Designing a nanobody against RsfS

The target is ribosomal silencing factor RsfS from unclassified Gammaproteobacteria: MNKKLNNLIKKNLEEVKAIDTKILDLSKIDAFTEQLIVTTGTSKPHISAISKKITEELKKNKIKVYGFEGRGSKDWVLIDLGEVVLNIMSSSARELYDLESLWDPNL

The starting nanobody, numbered sequentially along its chain, is: QVQLVESGGGLVQAGGSLRLSCAASGNIPRVYQMGWYRQTPGSQRELVATIRNLFGVFAGNTNYVDSVKGRFTISGDNAKNTVYLQMSSLKPEDTAVYYCNLEPLLPSESYEYDYWGQGTQVTVSS

Folding the sequences together gives this model.
């Protein structure tokens, strides 16, 4: 199940040219989600296009969206799918908030 | 939606210490900032200290107003969704109503405005 959702997200992120997608597997540490996905958009319109593509494909596949934060943001859109949390960030926000250092189980 | 419950205010002599607590509950955003503000009569609320929470972890990105640096410490308990303000070396000018605040970090229709506690009085006698 997680592999199908991850593949759907990964495919659609590639189609909209999201940059440097990283998947953090949190399933072994009893965290708030099983997978934390961080990807980069190059501009406010690009971040918006990524989030729109993803939410449209999730709706087509009848996947429930539990939360959506940062709509219209130039820096960070967060889509909470329960078992996966997707973060679409500018490169500057990605560096500033550094979710990867906070949540990477291998660090 | 989000509810903030403050405690720990009171009367204390100058040089003394006090710890404020603020517990957050309800439909909390995934990424937010909590903090303390204070207000005296006739003045605007003043930021005292803030701490960031990313996905349930208080991450240590703390900020303080200059007048409390070295005397006040903000911290959080991830399991209880609670922030603390440890106040030491208290001065009479620290006398104020202290308000807990929760601010979503990201714009959202689900989180229209900042959330505020009811306030707790801190009185520092000379």
């Amino acid at each position: 199940m997680n592999k199908k959702l991850n593949n759907l997200i990964k495919k659609n992120l590639e189609e909209v040219k999201a940059i440097d997608t990283k998947i953090l597997d949190l399933s072994k540490i009893d965290a708030f989600t099983e997978q934390l996905i961080v990807t980069t958009g190059t501009s406010k319109p690009h971040i918006s296009a990524i989030s729109k593509k993803i939410t449209e494909e999730l709706k087509k596949n009848k996947i429930k969206v539990y939360g959506f934060e940062g709509r219209g943001s130039k820096d960070w859109v967060l889509i909470d799918l329960g078992e996966v949390v997707l973060n679409i960030m500018s490169s500057s926000a990605r560096e500033l908030y550094d979710l990867e250092s906070l949540w990477d189980p291998n660090l | 939606q989000v509810q903030l419950v403050e405690s720990g205010g009171g009367l204390v002599q100058a040089g003394g210490s006090l710890r404020l607590s603020c517990a957050a509950s309800g439909n909390i955003p995934r990424v937010y900032q909590m903090g303390w503000y204070r207000q005296t009569p006739g003045s605007q609320r003043e930021l005292v200290a803030t701490i960031r929470n990313l996905f349930g972890v208080f991450a240590g990105n703390t900020n303080y107003v200059d007048s409390v640096k070295g005397r006040f410490t903000i911290s959080g308990d991830n399991a209880k969704n609670t922030v603390y303000l440890q106040m030491s070396s208290l001065k009479p000018e620290d006398t104020a109503v202290y308000y807990c605040n929760l601010e979503p970090l990201l714009p959202s229709e689900s989180y229209e405005y900042d959330y505020w506690g009811q306030g707790t009085q801190v009185t520092v006698s000379s």

All structures and binding effects here are computed predictions, not measurements.

What does V57R do in the binder's CDR2? Prediction: it is expected to help. Valine touches only target W103. Arginine keeps that contact, lies against target L102 and hydrogen-bonds to its backbone, which suggests that a long side chain with a polar tip suits this helix. This design becomes the template, the running best on which the next step builds.

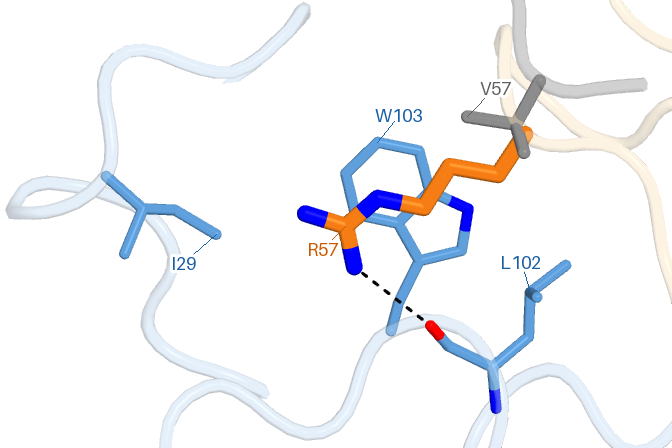
V57R near target I29, L102 and W103, with the old side chain gray, the new one orange and target residues blue. Dashes in these pictures mark polar contacts in a single prediction; the discussion ignores those that don't recur across predictions.

What about E103Y in CDR3? Prediction: the model sees no real difference. Neither glutamate nor tyrosine makes lasting contact with the target, which probably explains the indifference. The template stays.

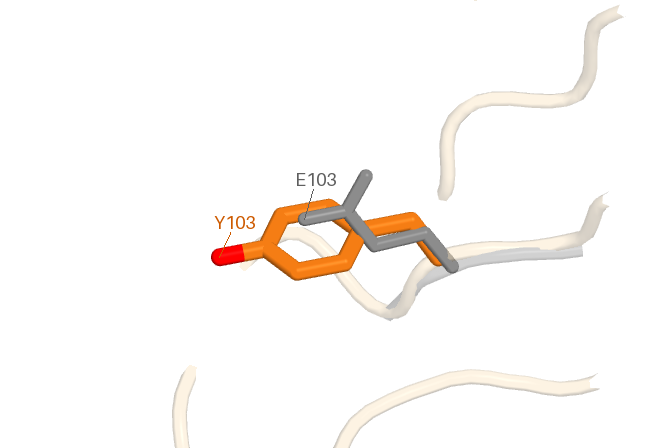
E103Y, with no target residue near enough to draw.

How does R30I fare in CDR1? Prediction: the design is less likely to bind, by the model. Arginine forms a salt bridge with target D80. Isoleucine instead rests against target F32, E69, L78 and D80, with a backbone hydrogen bond to E69, while binder L54 loses target W76, Y97 and L99. The added packing apparently cannot repay these losses, and R30 stays.

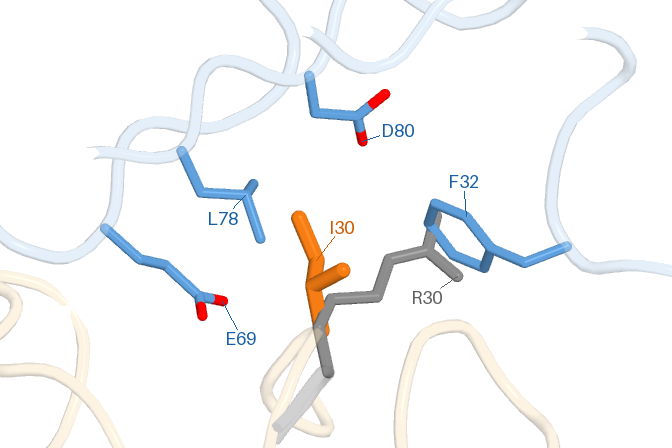
R30I beside target F32, E69, L78 and D80.

Does S108G in CDR3 matter? Prediction: binding is expected to stay about the same. Serine only grazes target F68 and E69, and glycine makes no steady contact, so little seems to be at stake. The template is unchanged.

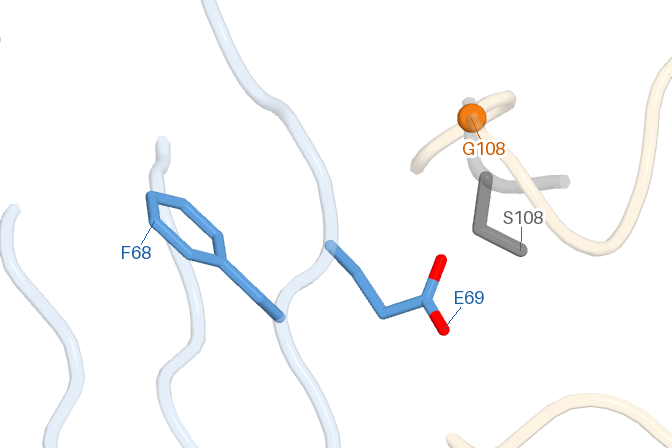
S108G near target F68 and E69.

What happens with L54G and F58E together in CDR2? Prediction: the pair is expected to hurt greatly. In the template, L54 nestles among target W76, Y97, L99 and L102, while F58 just brushes target L102. The variant cannot be placed on the target with confidence. Removing leucine's hydrophobic side chain is a plausible cause, but the new charge may contribute. Neither substitution is kept.

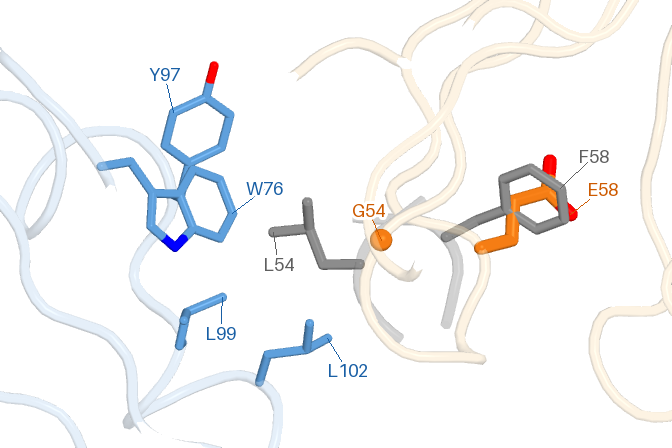
The L54G and F58E step, with target W76, Y97, L99 and L102.

And L106V in CDR3? Prediction: the model finds it about as likely to bind. Leucine covers target E69, G70, W76 and L78, and the shorter valine retains E69 and W76. New contacts from binder R52, N61 and L105 to target L96 and Y97 may compensate. The template keeps leucine.

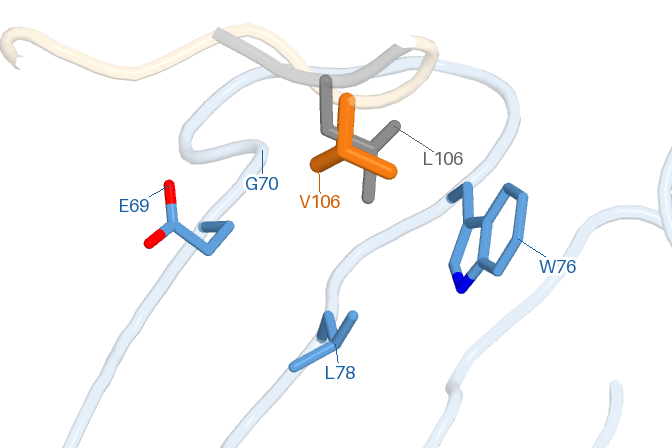
L106V beside target E69, G70, W76 and L78.

What if F55W in CDR2 comes with L106I? Prediction: binding becomes far less likely, by the model. Tryptophan meets the same target residues as phenylalanine: F32, L36, L78, V85, N87, L99 and W103. Isoleucine loses target G70, as does the backbone hydrogen bond from binder P107, and binder L54 leaves target W76 and Y97. The larger ring may crowd this mostly hydrophobic pocket, though the two substitutions cannot be separated. Both are dropped.

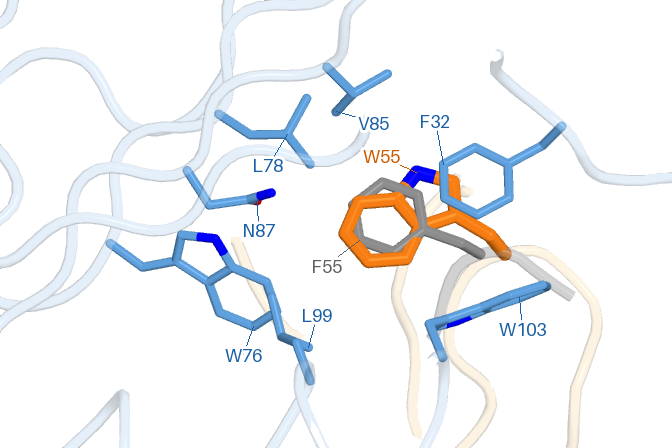
F55W among target F32, W76, L78, V85, N87, L99 and W103.

How about L106F alone? Prediction: this substitution is expected to help. Phenylalanine touches target E69, G70, W76 and L78, just as leucine does. Elsewhere, binder R52 and N61 reach target L96, while P107 loses its hydrogen bond to target G70. The broad ring may cover the surface better, but the contacts give no clear explanation. F106 enters the template.

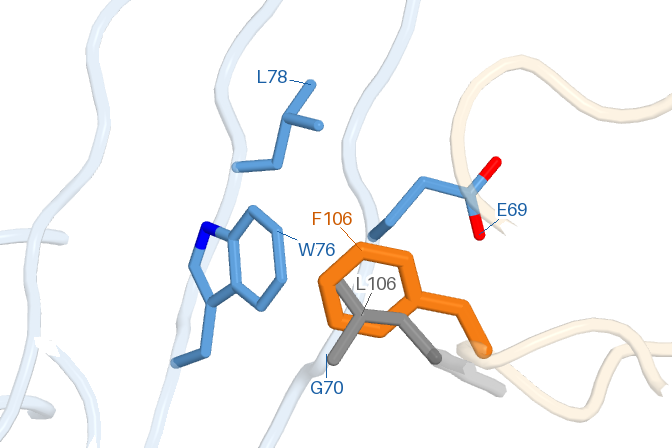
L106F against target E69, G70, W76 and L78.

What follows from R52V in CDR2 together with F106L? Prediction: the design is more likely to bind, by the model. Arginine touches target L96 and Y97, and valine only Y97. The restored leucine keeps target E69, W76 and L78 but not G70. This design differs from the earlier L106 template only by R52V and surpasses it too, so valine appears responsible. Perhaps a compact, uncharged side chain sits more comfortably against the tyrosine ring. The template now carries V52, R57 and L106.

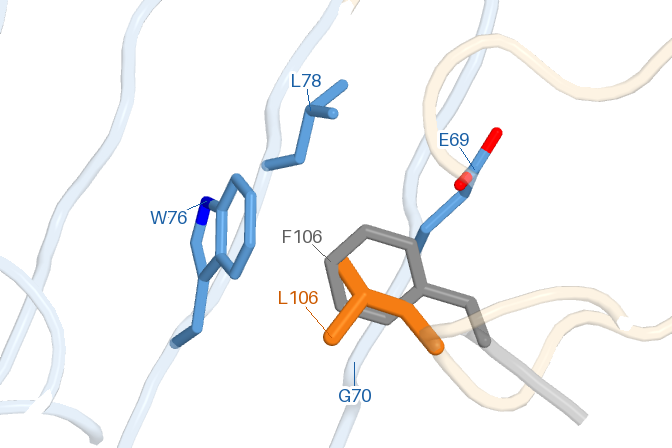
F106L beside target E69, G70, W76 and L78.

What does A59W bring to CDR2? Prediction: it is expected to hurt badly. Alanine scarcely reaches target L102, whereas tryptophan lies against target L96 and Y97. The added contacts do not explain the setback, though such bulk could strain the loop. Alanine stays.

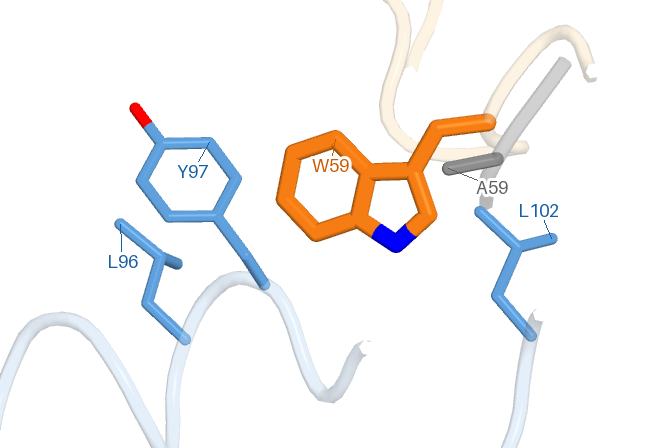
A59W near target L96, Y97 and L102.

And A59R at the same position? Prediction: the model makes binding much less likely. Arginine hydrogen-bonds to target S101 and presses on L102, but the backbone hydrogen bond from binder L54 to target W103 disappears. Since two chemically different large residues fare poorly, size is the likely problem. The template keeps A59.

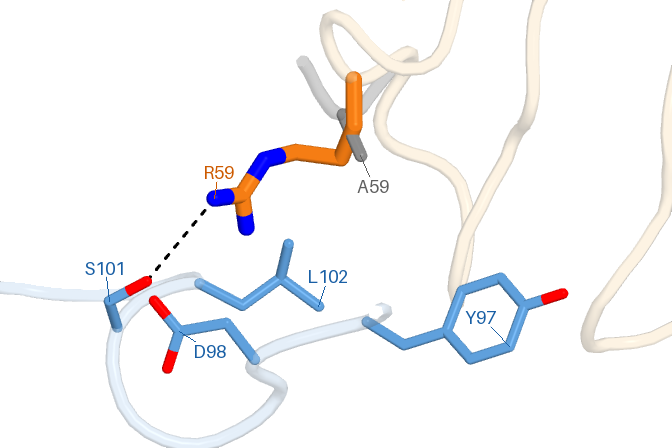
A59R near target Y97, D98, S101 and L102.

How do L54E and F58G work out? Prediction: together they are expected to hurt severely. Glutamate keeps leucine's contacts with target Y97, L99 and L102 and the backbone bond to W103, but loses W76. Glycine gives up phenylalanine's faint touch on target L102. A charge among hydrophobic residues is probably costly, although glycine could also loosen the loop. Neither is adopted.

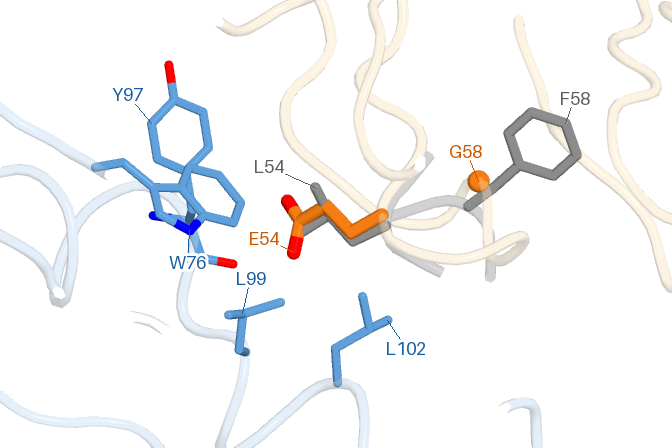
The L54E and F58G step, with target W76, Y97, L99 and L102.

What of R57P combined with L106V? Prediction: this design is far less likely to bind, by the model. Proline touches only target W103, giving up both the packing and the hydrogen bond with L102, and valine loses target L78. L106V alone made little difference on an earlier template, so suspicion falls mainly on proline. The template stands.

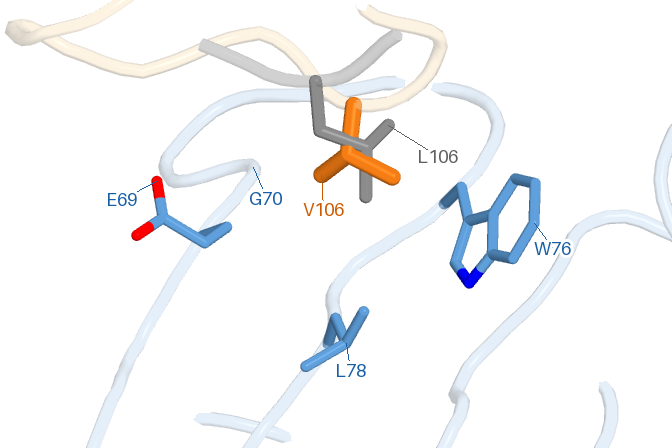
L106V near target E69, G70, W76 and L78.

What does R57V do by itself? Prediction: it is expected to hurt. Valine still touches target L102 and W103, but its side chain cannot hydrogen-bond to the L102 backbone. This mirrors the first step and suggests that arginine's polar tip matters. R57 remains.

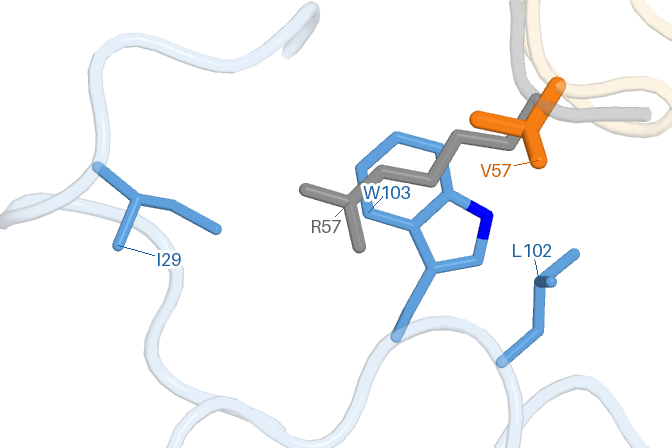
R57V near target I29, L102 and W103.

Where do V31P in CDR1 and R57I lead? Prediction: the model expects them to hurt a great deal. V31 touches target W76 and L78, and proline keeps only W76. Isoleucine meets target I29, A31 and L102, without arginine's hydrogen bond or its contact with W103. Binder F55 also loses its packing against target F32 and W103. The interface seems to shift, and either substitution could be the cause. Both are set aside.

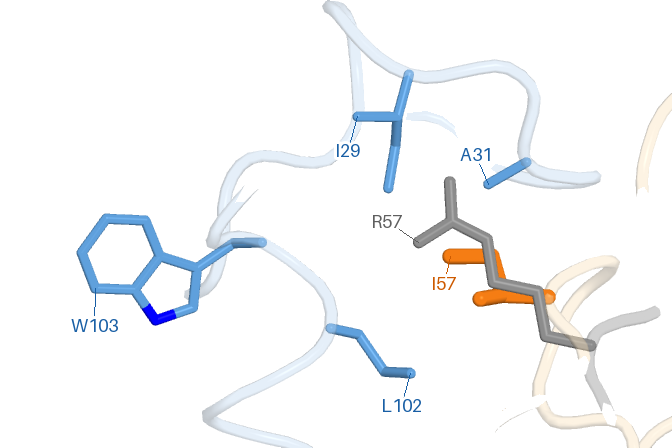
R57I near target I29, A31, L102 and W103.

What is the effect of L54F? Prediction: binding is less likely, by the model. Phenylalanine retains leucine's contacts with target W76, Y97, L99, L102 and W103, but binder V52 loses target Y97. The rigid ring may fit less well, though the contacts alone do not settle this. Leucine stays.

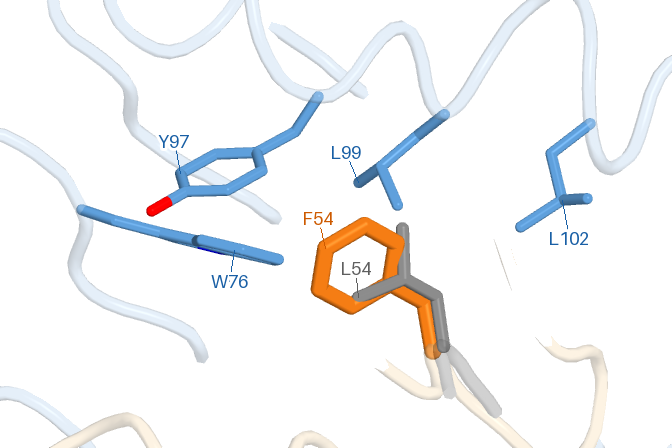
L54F among target W76, Y97, L99 and L102.

The best design overall carries R52V and V57R. By the model, it is far more likely to bind than the starting nanobody, and its interface is predicted with confidence. Its sequence is: QVQLVESGGGLVQAGGSLRLSCAASGNIPRVYQMGWYRQTPGSQRELVATIVNLFGRFAGNTNYVDSVKGRFTISGDNAKNTVYLQMSSLKPEDTAVYYCNLEPLLPSESYEYDYWGQGTQVTVSS

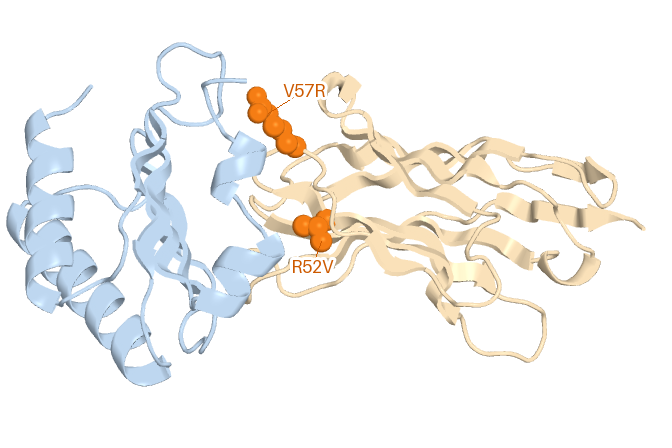
The final complex, with the target pale blue, the binder pale orange and the side chains that differ from the start as orange spheres.

So what does this target want from a binder? The predictions favor a hydrophobic core in CDR2, with L54 against target W76, Y97, L99 and L102, and F55 against target F32, L36, L78, V85, L99 and W103. Around that core they favor a compact valine at binder position 52 beside target Y97, arginine at 57 to reach the backbone of target L102, and arginine at 30 to pair with target D80. Binder V31 and L106 both cover target W76 and L78, and position 106 also accepts valine or phenylalanine. Binder positions 103 and 108 tolerate the substitutions tried.

The predictions argue against large residues at binder position 59, phenylalanine at 54, and trading R30 or R57 for a hydrophobic residue. Glycine or glutamate at 54 and 58, tryptophan at 55 and proline at 31 or 57 are also suspect, though each appears only in a paired substitution. On this surface, extra contacts alone do not make predicted binding better.